Biochemist: The target is a tail assembly chaperone protein, or possibly one domain of it: MREAKTITLQDGERKFTFSIKPMSALKAERWLIRAAFALGGGLSSLTKDADATEIVKALSSVDYDKVAPLWDELLSCCEIVQGGATIPVDADTLDGKIDYPTTVFLLKAAAVQANFGFFGKGGFSHFLSTMRGVLTS

The starting design is a 77-residue minibinder: NEDYYKNLAVGELLFLILIFEIIDEFEEEEDEEEEEEEIYELMKEAYEVYRFAANGNLEEAAKKMKKVIKKLKKKKQ

Predicted complex (target, then binder):
């Protein structure tokens, strides 16, 4: 079982410490598959000759109802660490405690890193290319 | 409004793509403060791409995304 990771984020003049517990291997795999489907034709390689304009156009047909749960599940991995206790991260706690949306987005990024940082350099891009080939066959 | 939710979805997926690209360029075992600050700043730039797309400014989102990708390519040298 992967260990929880701790991060401290700035929220204006305040600091918040979060504990992020990675999803189980099975949940992480299911999450990646759902993300690959949501990204669909927008997963063209970004590394060499990828055209960002084409990526944006390819994503314009995406369904928000398929995107929002992916982020909610990542945020559910997070807790606010406060005074020796933990507080679950959800819409209510974020609205009540966090002032700036950039803090929420940086937490989302940290949750992605905590769950999928183990792929190593280039590994995630390779995984998605493999999955796209399988899904289109 | 369907256009509103489409813009949000585009922005959130562009953010996800950029976060994976940023994470893909930095090894987890590196523990330099300067590199951590660079990752943090790149993630803030990815947030700006989200903002442009969510507000319907897709051309500006694409321009900013190209700049972020270009910074990542320079790091690959």
């Amino acid at each position: 079982m992967r260990e929880a990771k701790t991060i401290t984020l700035q929220d204006g003049e305040r600091k918040f410490t979060f504990s992020i517990k990675p999803m189980s291997a099975l949940k992480a795999e299911r999450w990646l598959i759902r993300a690959a489907f949501a990204l669909g034709g927008g997963l063209s390689s970004l590394t060499k000759d990828a055209d960002a304009t084409e990526i944006v156009k390819a994503l314009s047909s995406v369904d928000y109802d398929k995107v929002a749960p992916l982020w909610d599940e990542l945020l559910s991995c997070c807790e606010i660490v406060q005074g020796g206790a933990t507080i679950p991260v959800d819409a209510d706690t974020l609205d009540g405690k966090i002032d700036y949306p950039t803090t929420v987005f940086l937490l989302k990024a940290a949750a992605v890193q905590a769950n999928f940082g183990f792929f190593g350099k280039g590994g995630f891009s390779h995984f998605l290319s493999t999955m796209r080939g399988v899904l289109t066959s | 409004n369907e256009d509103y939710y489409k813009n949000l979805a585009v922005g959130e997926l562009l953010f996800l793509i950029l976060i994976f690209e940023i994470i893909d360029e930095f090894e987890e075992e590196e523990d330099e403060e300067e590199e951590e600050e660079e990752i943090y700043e790149l993630m803030k730039e990815a947030y700006e791409v989200y903002r442009f797309a969510a507000n319907g400014n897709l051309e500006e989102a694409a321009k900013k995304m190209k700049k972020v990708i270009k910074k990542l390519k320079k790091k690959k040298q």

Where do they meet?

Structural biologist: On a mostly helical, largely hydrophobic surface. The binder's first helix runs from the target's Leu59 and Tyr64, past Trp71, to Val112 and a glycine-rich stretch around Gly122. Its second helix lies against the target's Phe105 and Leu106, and its third near Ala52. Every structure and outcome here is a computed prediction, and none is measured.

Biochemist: The starting design is our first reference, then. What about E12D+I19V+E28D? The binder's Glu12 rests on the target's Trp71, Ile19 meets Ala109 and Val112, and Glu28 forms a salt bridge with Lys5.

Structural biologist: The variant is a better predicted binder and becomes the reference. Asp12 touches the target's Val67 and Trp71, with a backbone hydrogen bond to the latter. Val19 keeps the same partners, and Asp28 loses the bridge. Shorter side chains may let the helix settle closer, but no single mutation can take the credit.

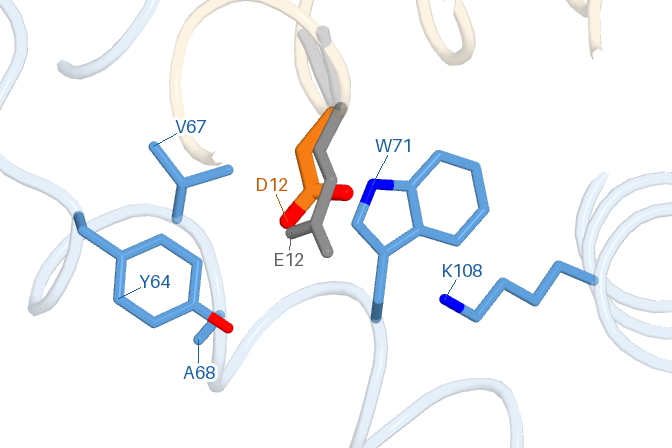
E12D beside Val67 and Trp71, with the old side chain gray, the new one orange and the target's residues blue. Here and below, any dashes link polar atoms that lie close in one sampled model; the text counts only contacts that most of the models share.

Biochemist: Next is E25F+Y40F. Glu25 has no steady partner, and Tyr40 lies on the target's Leu106.

Structural biologist: The prediction is essentially unchanged, so the reference stays. Phe25 finds no partner either, while Phe40 meets the target's Ile7. The tyrosine hydroxyl seems dispensable.

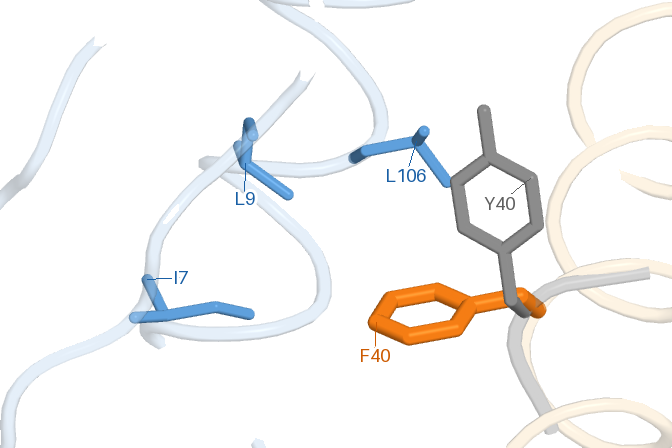
Y40F with the target's Ile7, Leu9 and Leu106.

Biochemist: And N1S+V10L+Y47F? Asn1 is clear of the target, Val10 touches its Leu59 and Ser60, and Tyr47 covers Pro101, Thr102 and Phe105.

Structural biologist: This set is predicted to be harmless, but isn't carried forward. Ser1 stays free, and Phe47 keeps the same contacts, suggesting the ring does the work. Leu10 adds the target's Val56, but the binder's Leu14 slips off Leu59, perhaps canceling the gain.

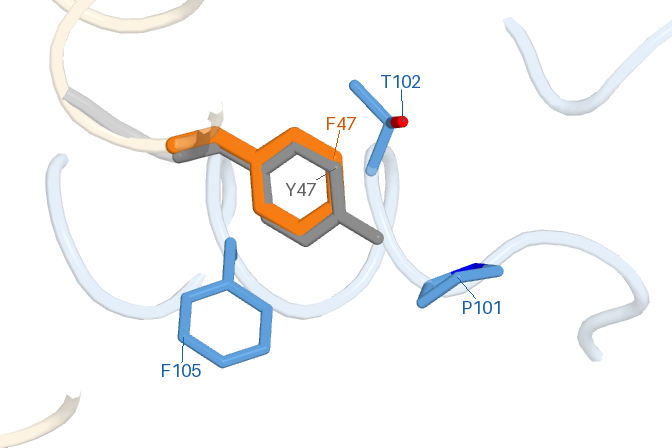
Y47F with the target's Pro101, Thr102 and Phe105.

Biochemist: What about D12G+D24E? Asp12 sits on the target's Val67 and Trp71, and Asp24 now only grazes Phe124 and Ser125.

Structural biologist: Predicted binding holds level, and we keep the reference. Gly12 retains the hydrogen bond to Trp71, which needs only backbone. The longer Glu24 reaches the target's Gly122 and hydrogen-bonds to Phe124's backbone, possibly offsetting the lost packing.

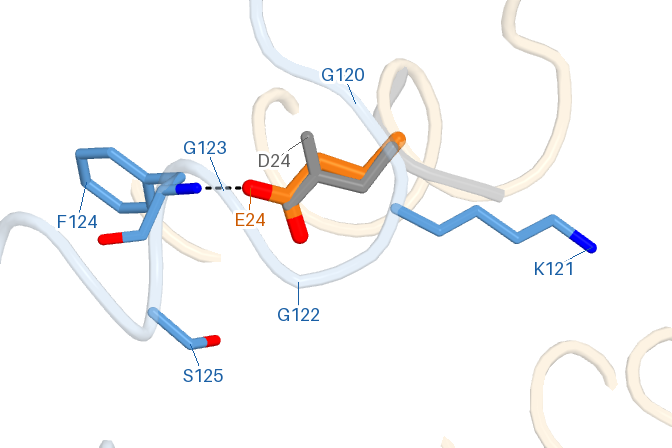
D24E beside the target's stretch from Gly120 to Ser125.

Biochemist: Then L14Q+I17L+E21N. Leu14 lies against the target's Val56 and Leu59, Ile17 against Leu39, and Glu21 has no regular contact.

Structural biologist: That is a far poorer predicted binder. It has no reliable placement on the target, so I can't describe new contacts. A polar glutamine in a hydrophobic patch is a plausible cause, though the other mutations may contribute.

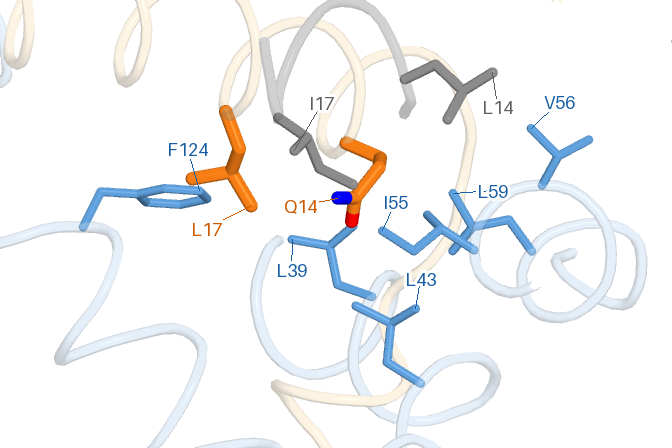
L14Q and I17L laid onto the earlier design's pose, near the target's Leu39, Val56 and Leu59.

Biochemist: How does L13A+M43V fare? Leu13 nestles among the target's Leu39, Leu59, Val62 and Val67, and Met43 touches Ala109.

Structural biologist: The pair is predicted to be helpful, giving a new reference. Ala13 keeps only Leu59 and Val62, while Val43 touches Leu106 as well as Ala109. The binder's Ala9, Phe15 and Ile17 also gain partners, so less bulk may allow a closer fit. I can't separate the two effects.

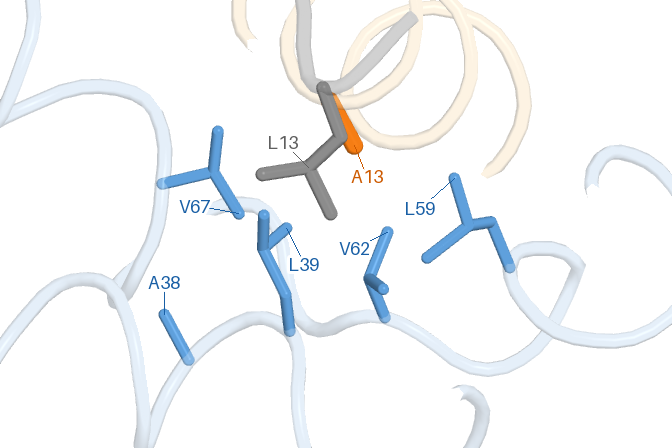
L13A among the target's Leu39, Leu59, Val62 and Val67.

Biochemist: Now F15W+E27D. Phe15 sits against the target's Trp71, Phe105 and Lys108, and Glu27 brushes Gly117, Gly120 and Lys121.

Structural biologist: The combination is predicted to be very harmful. Yet Trp15 keeps those partners and adds Ala109, and Asp27 hydrogen-bonds to Lys121's backbone. The binder's Asp12 does lose its hydrogen bond to Trp71, so the larger ring may crowd that spot, but the contacts hardly explain so large a drop.

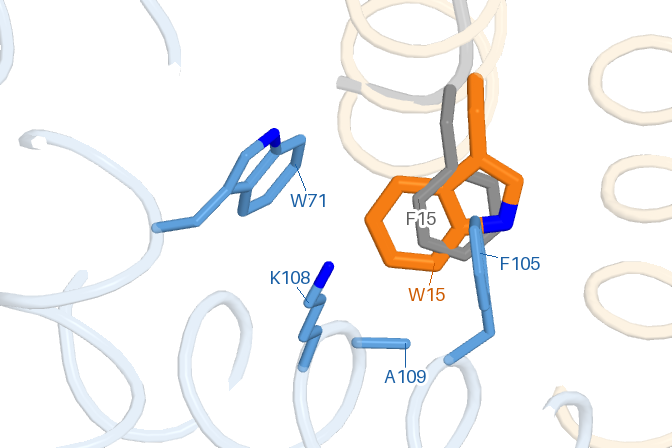
F15W with the target's Trp71, Phe105, Lys108 and Ala109.

Biochemist: What of V10L+E36Q? In this reference Val10 touches only the target's Ser60, and Glu36 has no lasting partner.

Structural biologist: We get a better predicted binder, which takes over as the reference. Leu10 lies on the target's Val56 and Leu59, a good hydrophobic match, and Gln36 hydrogen-bonds to Gln113. V10L was part of a neutral set earlier, so the gain may come from Gln36 or depend on the changed background.

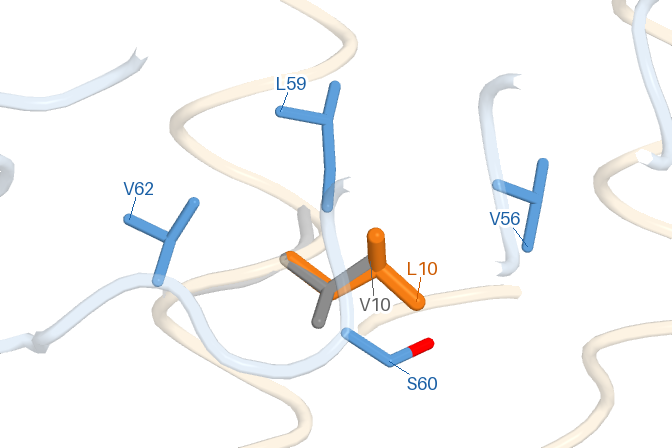
V10L near the target's Val56, Leu59 and Ser60.

Biochemist: Next, I23D+E29D. Ile23 rests on the target's Val112 and Gln113, and Glu29 makes no steady contact.

Structural biologist: This is a much poorer predicted binder, with no trustworthy bound arrangement. I suspect Asp23, since pressing a charge against valine costs it water and offers no countercharge.

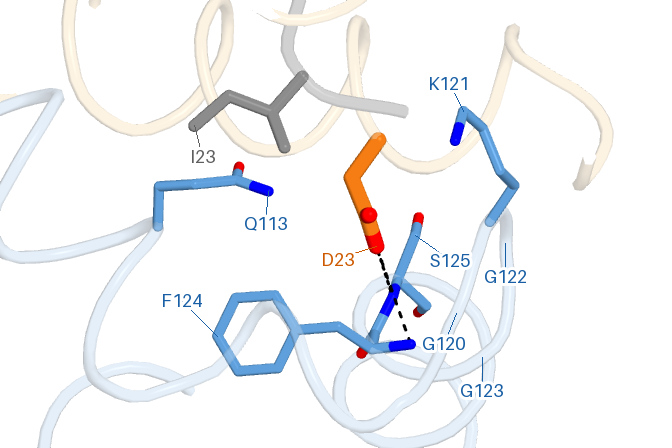
I23D with the target's Gln113 and Gly120 to Ser125.

Biochemist: And I23D+Y47F, starting again from Ile23 on the target's Val112 and Gln113, and Tyr47 on Pro101, Thr102 and Phe105?

Structural biologist: Again the prediction is strongly harmful, and the binder's position is uncertain. Y47F was tolerated before, which points toward the aspartate.

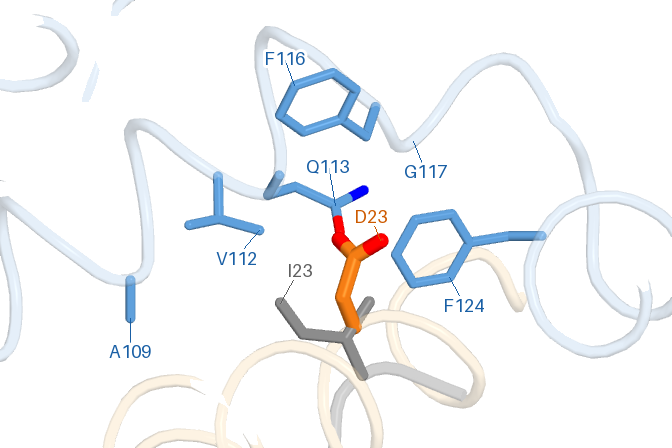
I23D near the target's Val112, Gln113 and Phe116.

Biochemist: What about D3Q+I23D? Asp3 is away from the target, and Ile23 has the same partners as before.

Structural biologist: It's a poorer predicted binder, though less drastically. Gln3 stays free. Asp23 keeps Gln113 but loses Val112, and the binder's Gln36 drops its hydrogen bond. With different companions each time, I23D looks like the common cause.

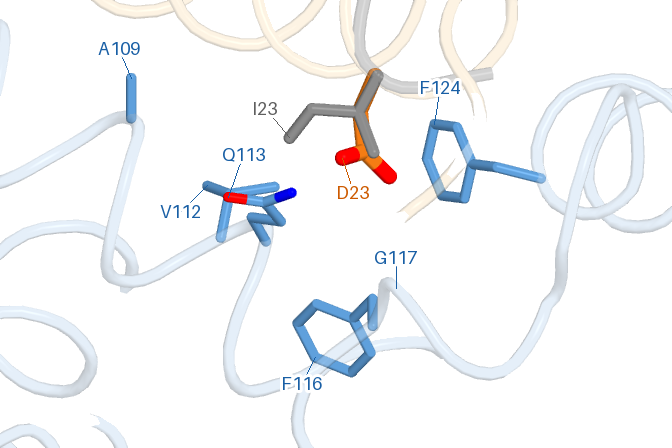
I23D with the target's Ala109, Val112 and Gln113.

Biochemist: Then D12E+V19A+E27A. Asp12 meets the target's Val67 and Trp71, and Val19 meets Ala109 and Val112. Glu27 now touches Gly120 and Lys121, hydrogen-bonding to the lysine's backbone.

Structural biologist: Together they're predicted to be harmful. Glu12 gains a salt bridge with the target's Lys108, but Ala19 scarcely reaches Val112, and Ala27 keeps only Gly120. Thinner hydrophobic packing at position 19 may outweigh the new charge pair.

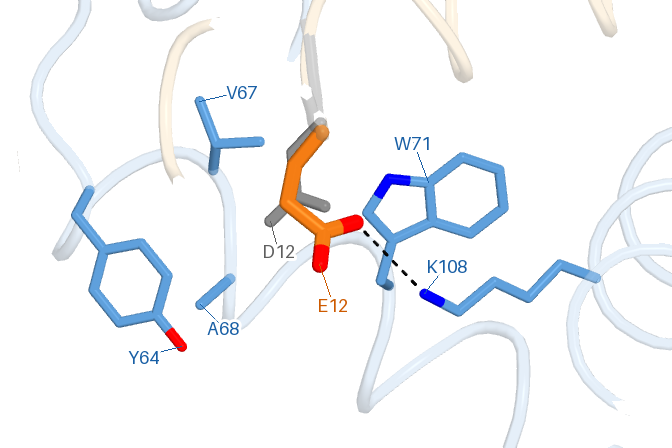
D12E with the target's Val67, Trp71 and Lys108.

Biochemist: How about E27A+Y47F+L58K? Glu27 and Tyr47 have the partners we've described, and Leu58 just skims the target's Val56 and Ser60.

Structural biologist: These are predicted to be harmless, and the reference stands. Ala27 again keeps only Gly120, Phe47 holds its place, and Lys58 touches Val56 and hydrogen-bonds to Ser60. Unless something compensates here, the previous round's loss more likely came from position 12 or 19.

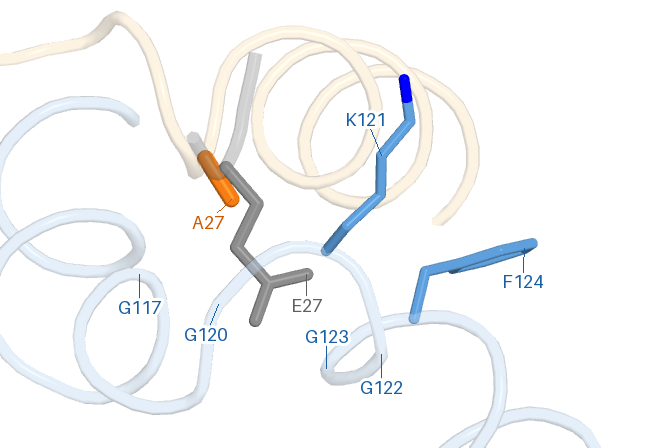
E27A near the target's Gly120 and Lys121.

Biochemist: Now L10V+I23L, with Leu10 on the target's Val56 and Leu59, and Ile23 on Val112 and Gln113.

Structural biologist: It's neither a better nor a poorer predicted binder, so it isn't kept. Val10 retreats to Ser60, while Leu23 holds both partners and adds the target's Phe124. Position 23 appears to need hydrophobic character more than isoleucine's exact shape.

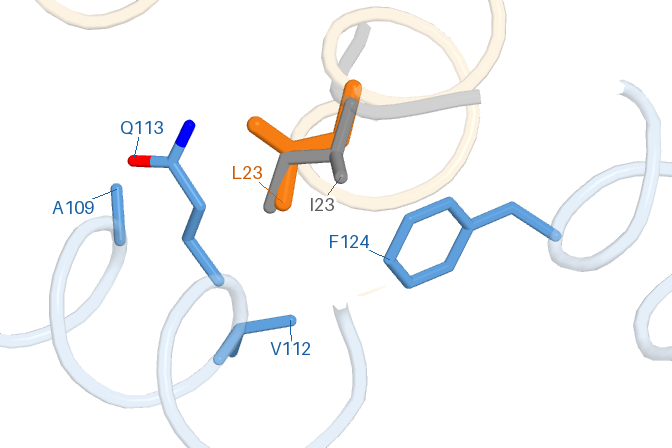
I23L with the target's Val112, Gln113 and Phe124.

Biochemist: What does Y5R+L8E do? Both Tyr5 and Leu8 lean on the target's Tyr64.

Structural biologist: It makes a poorer predicted binder. Both new residues still touch Tyr64, and Arg5 forms a salt bridge with the target's Asp65, but the binder's Leu10 loses Val56. Charged side chains probably cover the ring less well, and an exposed salt bridge often repays little.

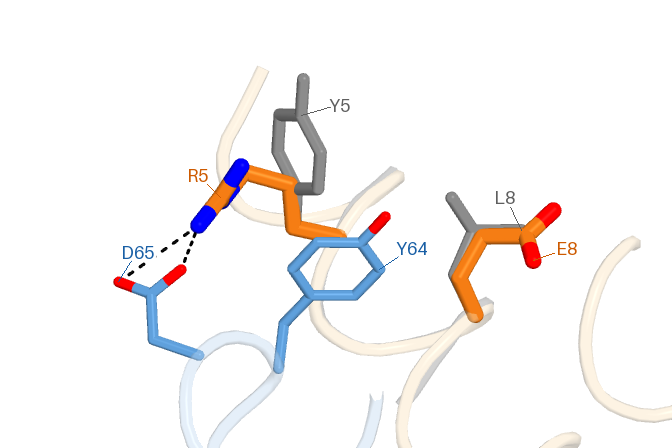
Y5R and L8E beside the target's Tyr64 and Asp65.

Biochemist: And L10I+F20L+Y47Q? Leu10 lies on the target's Val56 and Leu59, and Tyr47 on Pro101, Thr102 and Phe105. Phe20 sits among Trp31, Leu32, Val112, Phe116 and Phe124.

Structural biologist: That set is predicted to be harmful. Ile10 makes only glancing contact, Leu20 keeps just Phe124, and Gln47 hydrogen-bonds to Thr102 but loses Pro101. Underfilling the aromatic pocket around position 20 is my guess, though all three give up packing.

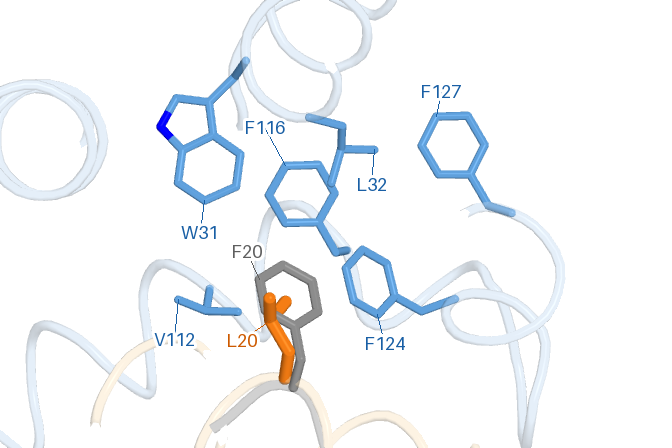
F20L among the target's Trp31, Leu32, Val112, Phe116 and Phe124.

Biochemist: What about A13S+I39M? Ala13 touches the target's Val62, and the binder's Ile39 only just reaches Gln113.

Structural biologist: Predicted binding hardly moves, leaving the reference in place. Ser13 meets the target's Leu39 and Leu59, and Met39 settles against Gln113. Serine may simply be small enough to fit.

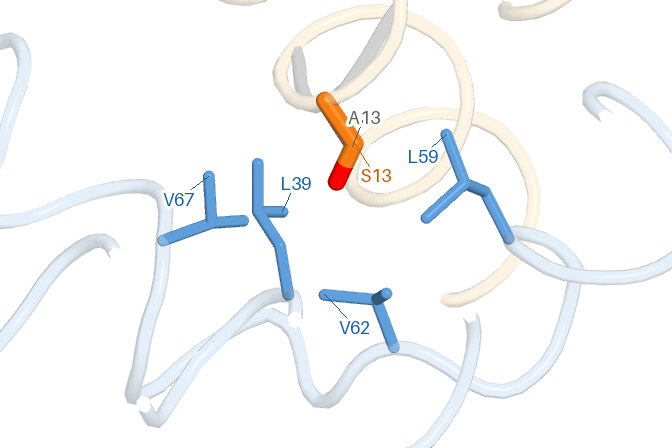
A13S with the target's Leu39, Leu59, Val62 and Val67.

Biochemist: Which design comes out best overall?

Structural biologist: The one carrying V10L+E12D+L13A+I19V+E28D+E36Q+M43V, a far better predicted binder than the start, with a confidently modelled interface: NEDYYKNLALGDALFLILVFEIIDEFEDEEDEEEEQEEIYELVKEAYEVYRFAANGNLEEAAKKMKKVIKKLKKKKQ

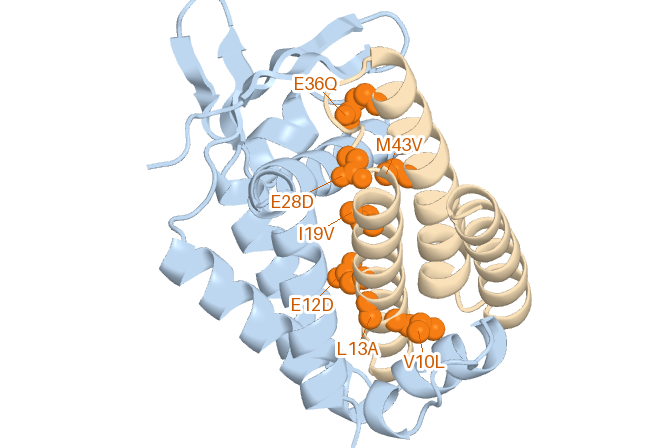
The final complex, with the target pale blue, the binder pale orange and side chains that differ from the start as orange spheres.

Biochemist: So what does this target want from a binder?

Structural biologist: The predictions favor a closely fitted hydrophobic face on the first helix, though the evidence comes from grouped mutations. That means Tyr5 and Leu8 over the target's Tyr64, and aliphatic residues at binder positions 10, 14 and 17 along its Val56, Leu59 and Leu39. Phe15 belongs beside the target's Trp71 and Phe20 in the pocket by Trp31, with valine at 19 and isoleucine or leucine at 23 against Val112.

They also favor compact side chains at binder positions 12, 13 and 43, an aromatic ring at 47 over the target's Phe105, and perhaps glutamine at 36 facing Gln113. Above all, avoid aspartate at 23. Be wary of charges at 5 and 8, glutamine at 14, tryptophan at 15, and shrinking 19 to alanine or 20 to leucine. In these predictions, a new salt bridge doesn't make up for poorer hydrophobic packing.